Nuclear transport factor 2 is a small protein best known for carrying Ran into the nucleus, and the version targeted here came from Euplotidae. The site, approached by an antibody Fv, combined a partly aromatic helical surface, several acidic residues and a neighboring glycine-rich loop.

Target sequence: MSDFQTVGEQFCEHYYKTISENRDDLAQLYTEDSMMTYEGDPIKGGAAIMEKLNGLPKISHKVITFDAQPSVGDGIVCMIGGDLIIEGNENPVKFAQTFHLQKGGDFGYYCLNDMFRLNYG

Starting antibody: VH: DVQLQESGPGLVKPSQSLSLTCTVTGYSVTPFTAYNWIRQFPGNKLEWMGYIDYDGDTHYNPSLKSRISITRDTSKNQFFLQLNSVTTEDTATYYCAIKDLSHDYWGQGTLVTVSA VL: DIVLTQSPTIMSVSPGEKVTLTCSASSSSSRARMYWYQQKPGSSPKVWIYSTSYLASGVPARFSGSGSGTSYSLTISSMEAEDAASYFCLQTNLFTRTFGGGTKLELK

Folding the sequences together gives this model.
């Protein structure tokens, strides 16, 4: 059994660094079975997910809260709350994100589900 | 600088076991790391043999599943290949490789010859 | 079991010509990903294209990748001498990896 807390936290750290610094690398995280819901807009498949992500401006994330749980098939569910910072905008926006990580893929885990919401309050 | 170096005997007799070590330097382990063994036959054909992941879980090429074992020693930053019951058809250059989210690192390869 | 077919085994191309290398998979999976590797004599393989169409760091812009389902290709818009090498496709799945047989690309 993996340490789901440590794995989940390190995944999120890597994810948010990568989306800011080398976004194309995230293509290896998703499969055509993966699904993203971005602000309520459902997106199916790694190619479509990357198209969405590459359409976003330069962003960075500050994680404020993090929760993780083990799931079926040695998977990990992560729930993140924090601040999104958009390049050229000094005012952060609150966000929530959920990742569902599954065992397998090119480096031991991949992202099967990804749900992202801005929280305007 | 990340470096991977394969080491082990270059000559193995048929029916014996092939054992190789990959020594890794300059790499910081993450949960998103697969430690692979790949071999390349005379004639340049590549075969993925298997990987061990951060959690210690192993996944092998089905064609090798009965003969292969991949392990790691996290305290020494090393991972290992054992291939049992070798034949001359196992003569190849053996590579170790690390795949993570951002990188695909390969060693230089080591030739192992299986002959009577 | 997945078989990746790369044909022909050797391709000779004049400098400046467009090159298209193909890779056909015996079946497809929604969980599969396609990579391309370049290998020069005396060196280990290097990832060249990942996830079908993304160029690895340092790969010249004359290279591109495309494909879906069971049919994939690597294209060089204008052949250069340094592009002479062997090229291998790799399909990854959840727990398995399969290399194609490779195409040796030579200058004519």

All structures and binding outcomes here were computed predictions, not measurements. Antibody residues are marked HC (heavy chain) or LC (light chain) and numbered sequentially along each chain; unmarked residues belong to the target. Each design was built on the best so far, called the working design.

Introduced into the starting antibody, LC p.Ser30Lys left predicted binding about the same and was not kept. Lysine lost serine's side-chain hydrogen bond to Asp33, but the backbone bonds to Glu32 and Asp33 remained, perhaps explaining the tolerance.

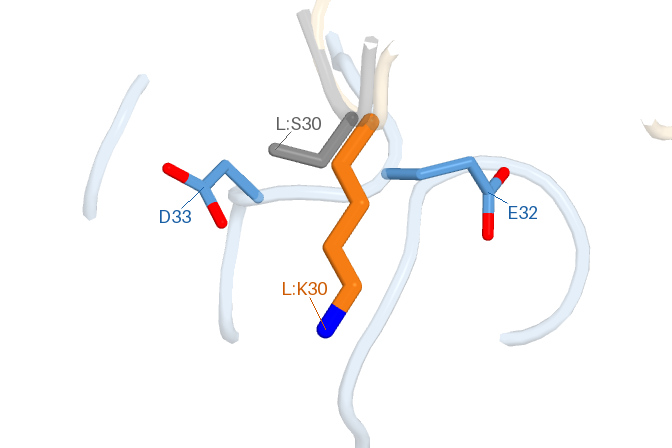
LC p.Ser30Lys beside Glu32 and Asp33, with the old side chain gray, the new one orange and target residues blue. Here and below, any dashes link polar atoms that lie close in one sampled model; some don't hold up in repeat predictions, and the text doesn't count them.

With LC p.Arg97Tyr, modeled binding dropped. Arginine had hydrogen-bonded to the backbones of Gly105 and Asp106, whereas tyrosine reached only Asp106, and the backbone bond between HC Thr33 and Phe107 disappeared. A single hydroxyl probably could not replace arginine's spread of hydrogen-bond donors.

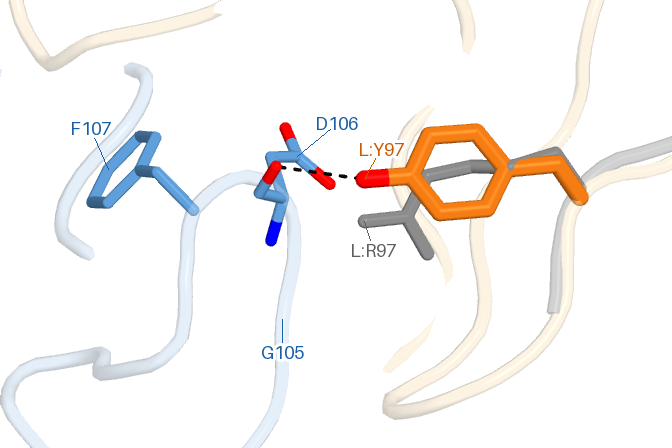
LC p.Arg97Tyr with Gly105, Asp106 and Phe107.

Following HC p.Val29Ser + HC p.Leu101Phe + HC p.Ser102Lys, the complex was predicted to be more stable, and this became the working design. HC Phe101 lost leucine's backbone bond to Gln28 but extended its packing on His14, Thr18 and Phe107 to include Phe11 and Leu29. HC position 29 made no steady contact either way, and HC Lys102 gave up a hydrogen bond to Asp25. Better filling of a hydrophobic patch was a plausible cause, though no edit was tested alone.

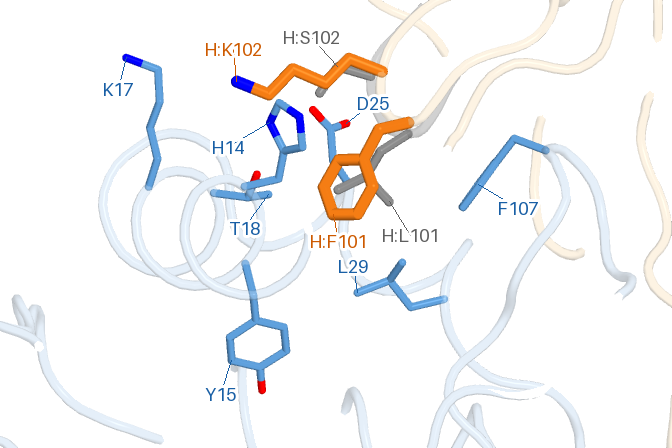
HC p.Leu101Phe + HC p.Ser102Lys near His14, Thr18, Asp25, Leu29 and Phe107.

Predicted affinity decreased after HC p.Thr30His + LC p.Arg33Tyr + LC p.Leu94Tyr. LC Tyr33 rested against Tyr30 and Thr31 but lacked arginine's salt bridge to Asp106 and its bonds to the target backbone. LC Tyr94 lost leucine's contact with Tyr110, while HC position 30 stayed peripheral. Either light-chain loss could have mattered.

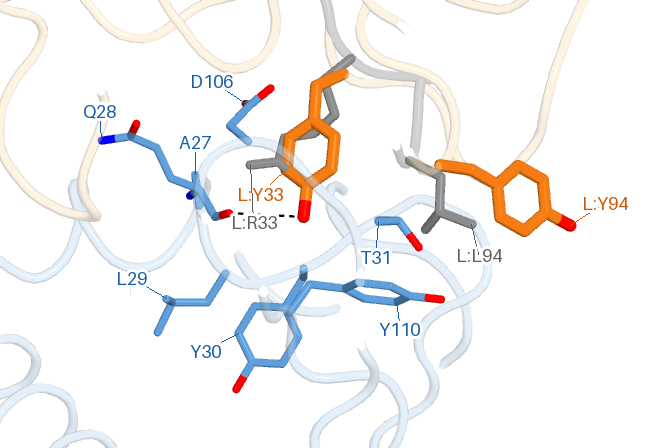
LC p.Arg33Tyr + LC p.Leu94Tyr near Tyr30, Thr31, Asp106 and Tyr110.

Placed in the working design, HC p.Thr58Ala made little difference to computed binding and was set aside. Neither side chain held a steady contact with the target.

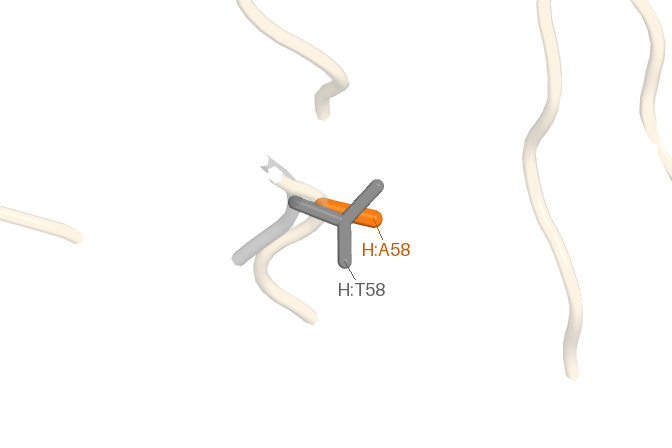
HC p.Thr58Ala, with no target residue close enough to draw.

Next came HC p.Phe32Val + LC p.Arg33Gln + LC p.Arg97Asn, and modeled binding fell sharply. HC Phe32 had nestled among Val7, Gln10, Phe11, His14, Phe107 and Tyr109, a surface the smaller valine only grazed. LC Gln33 lost the Asp106 salt bridge, and LC Asn97 lost the bonds to the Gly105 and Asp106 backbones. Packing and polar contacts went together, so the blame could not be divided.

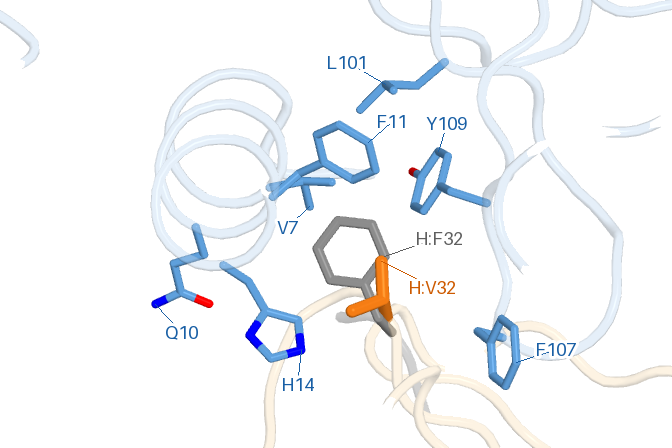
HC p.Phe32Val among Phe11, His14, Phe107 and Tyr109.

After HC p.Pro31Ser + HC p.Tyr51Gly + LC p.Arg33Gly, the modeled complex was about equally stable, and the working design stood. HC Ser31 replaced packing on Gln10 with hydrogen bonds, and HC Tyr51 had only brushed the target. LC Gly33 shed all of arginine's contacts, suggesting that they were dispensable or offset by gains elsewhere.

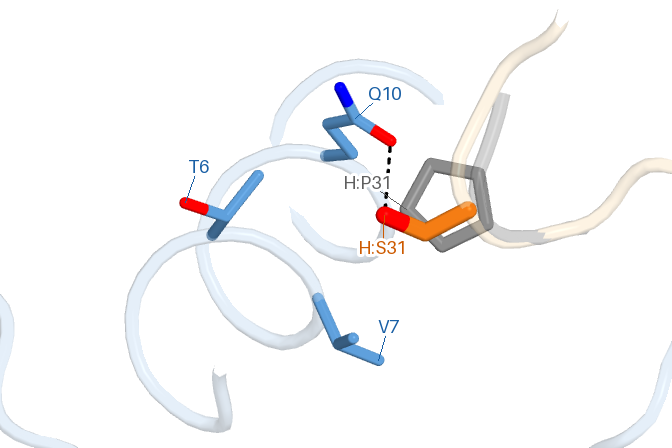
HC p.Pro31Ser beside Thr6, Val7 and Gln10.

Expected affinity was maintained with HC p.Asp55Asn + HC p.Lys99Arg + LC p.Arg33Gly, which was not carried forward. Neutral HC Asn55 still bonded to Tyr109 but lost the Lys103 salt bridge. HC Arg99 formed a salt bridge to Asp106 as LC position 33 gave one up, a possible compensation.

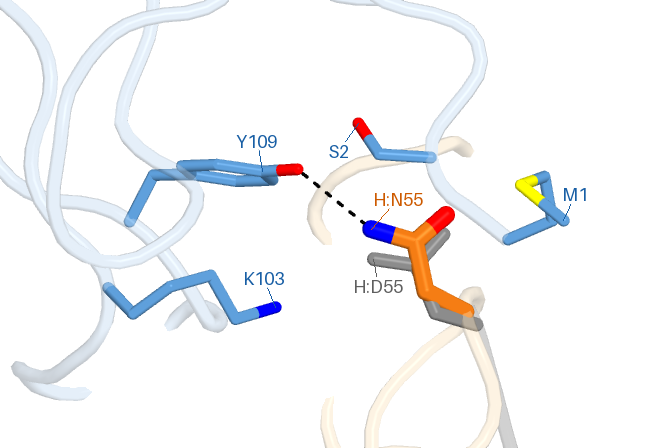
HC p.Asp55Asn near Ser2, Lys103 and Tyr109.

Added together, HC p.Ala34Val + HC p.Thr58Ala + LC p.Ser30Arg boosted predicted binding and gave the new working design. HC Val34 offered Phe107 a larger hydrophobic side chain than alanine had. LC Arg30 turned a hydrogen bond to Asp33 into a salt bridge, despite lying near the positive Lys44. Since the HC position 58 edit had been neutral alone, the other two were the likelier contributors.

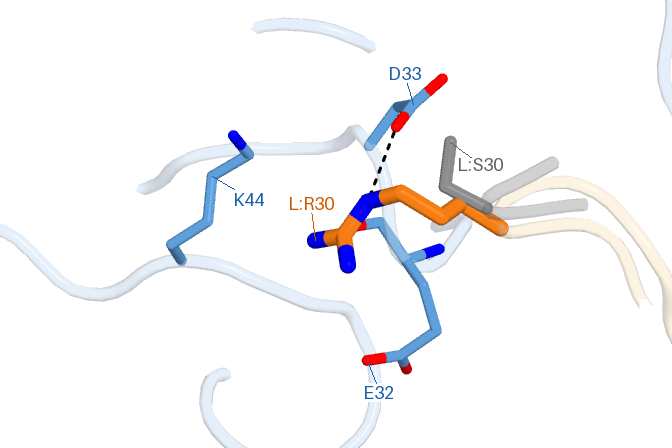
LC p.Ser30Arg with Glu32, Asp33 and Lys44.

With LC p.Arg30Pro, modeled binding held steady, and arginine stayed. Proline lost the Asp33 salt bridge but preserved the backbone bond to Glu32 and packed against both residues. A positive charge here therefore seemed optional.

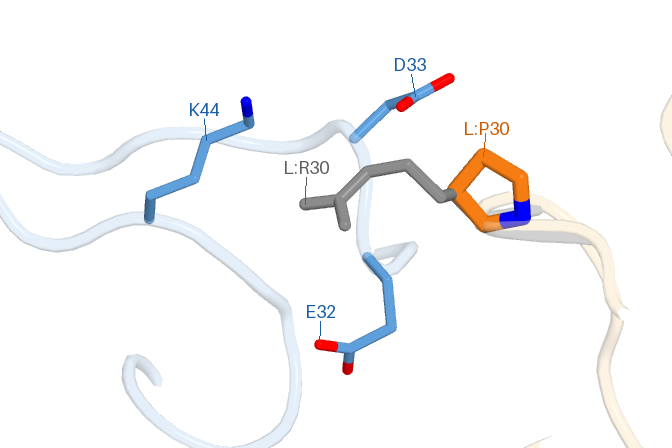
LC p.Arg30Pro beside Glu32, Asp33 and Lys44.

Following HC p.Tyr51Phe + HC p.Asp55Trp + LC p.Leu94Asp, the complex's predicted stability was similar, and the edits were dropped. HC Trp55 traded the Lys103 salt bridge for packing on Val7, Gln10 and Tyr109, which HC Phe32 left for His14 as the pose shifted. LC Asp94 exchanged Tyr110 for Gly104, and HC position 51 remained marginal. One aromatic ring may simply have taken over from another.

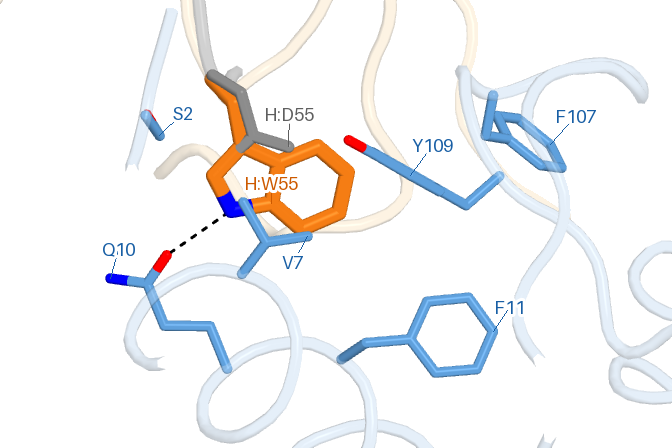
HC p.Asp55Trp near Val7, Gln10 and Tyr109, with the old binder laid onto the new pose.

Computed affinity decreased with HC p.Asp53Lys + LC p.Arg30Glu + LC p.Tyr50Met. HC Lys53 put a positive charge beside Lys103 where a salt bridge had been. LC Glu30 switched salt-bridge partners from Asp33 to Lys44, and LC Met50 still touched Gln28 but lacked tyrosine's bond to Asp25. Both the repulsion and the missing hydroxyl were reasonable suspects.

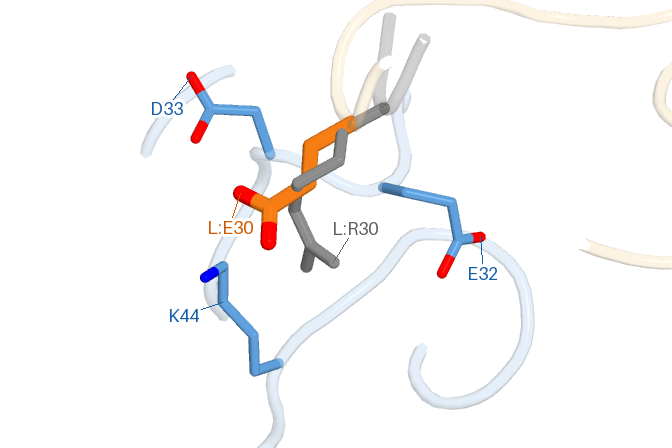
LC p.Arg30Glu near Glu32, Asp33 and Lys44.

Swapped into the working design, HC p.Val34Leu + HC p.Phe101Leu + HC p.Lys102Ser impaired predicted binding. HC Leu101 kept His14 and Phe107 but no longer reached Leu29. HC Leu34 still met Phe107, and HC position 102 was scarcely engaged either way. This fitted a preference for phenylalanine at HC position 101 without proving it.

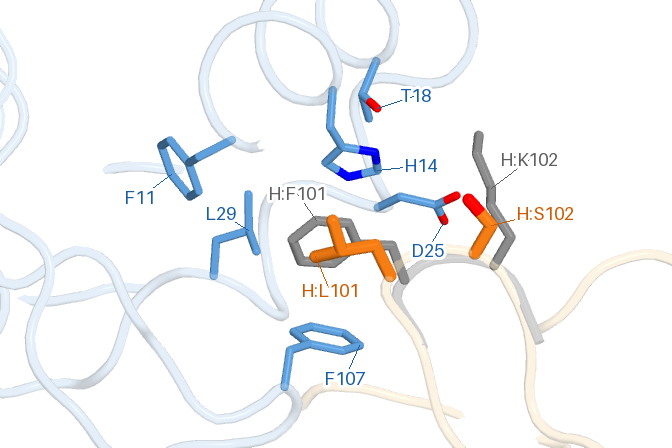
HC p.Phe101Leu + HC p.Lys102Ser near His14, Asp25, Leu29 and Phe107.

When LC p.Arg33Gln was tried alone, modeled binding rose, and the edit joined the working design. Arginine had bonded to the Gln28 and Tyr30 backbones and paired with Asp106, while glutamine made no lasting contact. However, nearby LC Arg31 gained bonds to the Ala27 and Tyr30 backbones and packed against Gln28. Removing one arginine may have let its neighbor settle in more favorably.

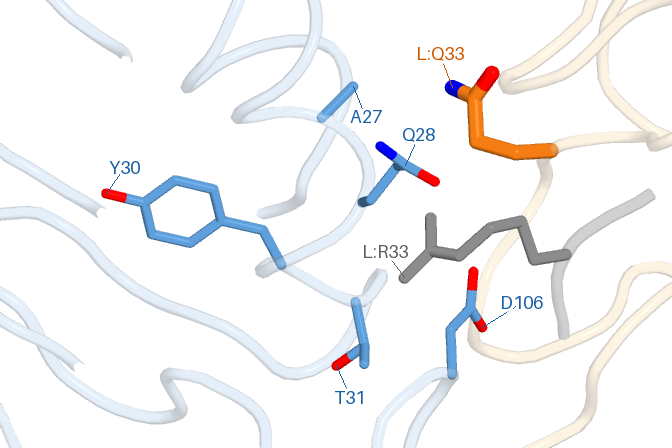
LC p.Arg33Gln with Ala27, Gln28, Tyr30 and Asp106.

After HC p.Lys99Pro + LC p.Tyr54Phe + LC p.Arg97Phe, the complex was predicted to be far less stable. No reliable pose emerged, so the new contacts were unknown. The edits removed the groups through which LC Tyr54 had bonded to Asp24 and LC Arg97 to Gly105 and Asp106. Proline might also have distorted the loop that held HC Lys99 against Phe107.

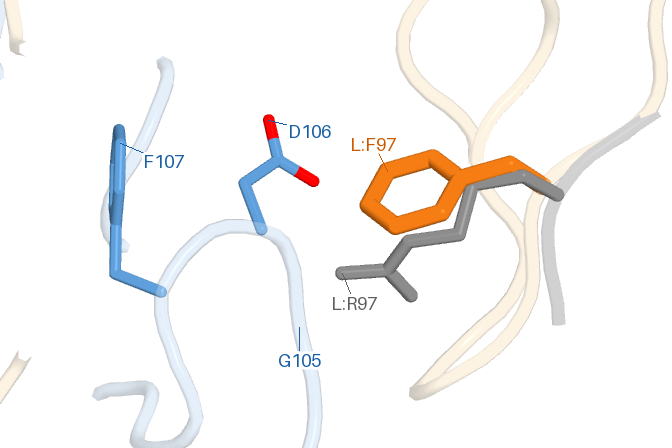
LC p.Arg97Phe laid onto the earlier design's pose, near Gly105, Asp106 and Phe107.

Predicted affinity decreased greatly with HC p.Asp53Phe + HC p.Asp55Trp + HC p.Phe101Leu. Both aspartates had formed salt bridges with Lys103, which aromatic rings cannot do, and HC Phe101 had covered His14, Leu29 and Phe107. The new pose was too uncertain to show which change mattered most.

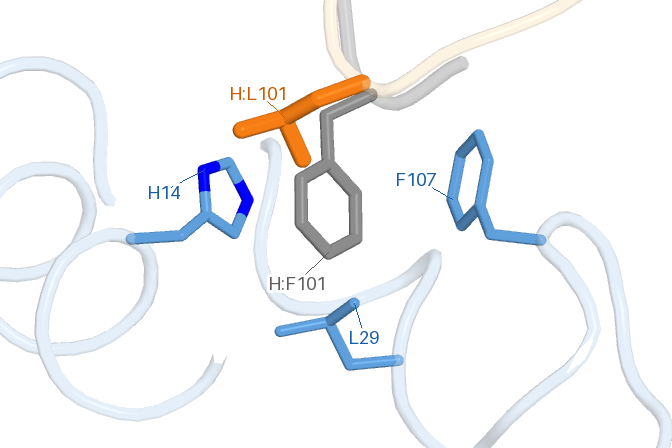
HC p.Phe101Leu laid onto the earlier design's pose, near His14, Leu29 and Phe107.

The best design overall carried HC p.Val29Ser + HC p.Ala34Val + HC p.Thr58Ala + HC p.Leu101Phe + HC p.Ser102Lys + LC p.Ser30Arg + LC p.Arg33Gln. It was predicted to bind far better than the start, with a confidently modeled interface.

Final antibody: VH: DVQLQESGPGLVKPSQSLSLTCTVTGYSSTPFTVYNWIRQFPGNKLEWMGYIDYDGDAHYNPSLKSRISITRDTSKNQFFLQLNSVTTEDTATYYCAIKDFKHDYWGQGTLVTVSA VL: DIVLTQSPTIMSVSPGEKVTLTCSASSSSRRAQMYWYQQKPGSSPKVWIYSTSYLASGVPARFSGSGSGTSYSLTISSMEAEDAASYFCLQTNLFTRTFGGGTKLELK

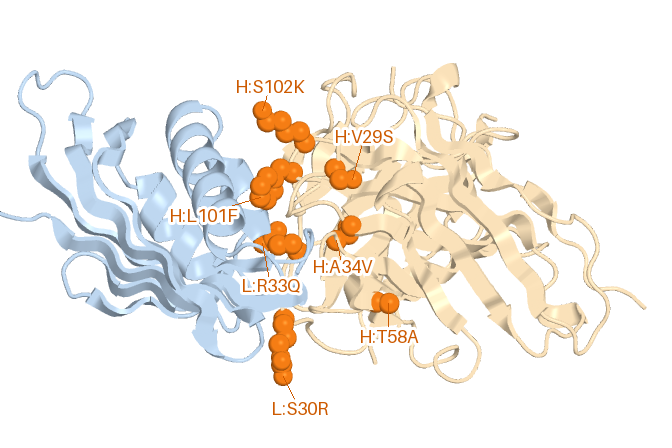
The final complex, with the target pale blue, the binder pale orange and side chains that differ from the start as orange spheres.

Against this target, the predictions favored phenylalanines at HC positions 32 and 101 to cover the surface around Phe11, Leu29 and Phe107, with HC Val34 alongside. They also favored aspartates facing Lys103 at HC positions 53 and 55, supported by the unedited HC Asp57, although position 55 tolerated alternatives in some combinations. On the light chain, they favored LC Arg97 against the Gly105 and Asp106 backbones, and glutamine over arginine at LC position 33. LC Tyr50 and LC Tyr54 supplied hydroxyls to Asp25 and Asp24, while LC position 30 accepted varied side chains.

The edits to avoid, by these predictions, were replacing LC Arg97, shrinking either key phenylalanine, removing the negative charge at HC position 53 and stripping those tyrosine hydroxyls. Only the first warning was backed by an edit tested alone.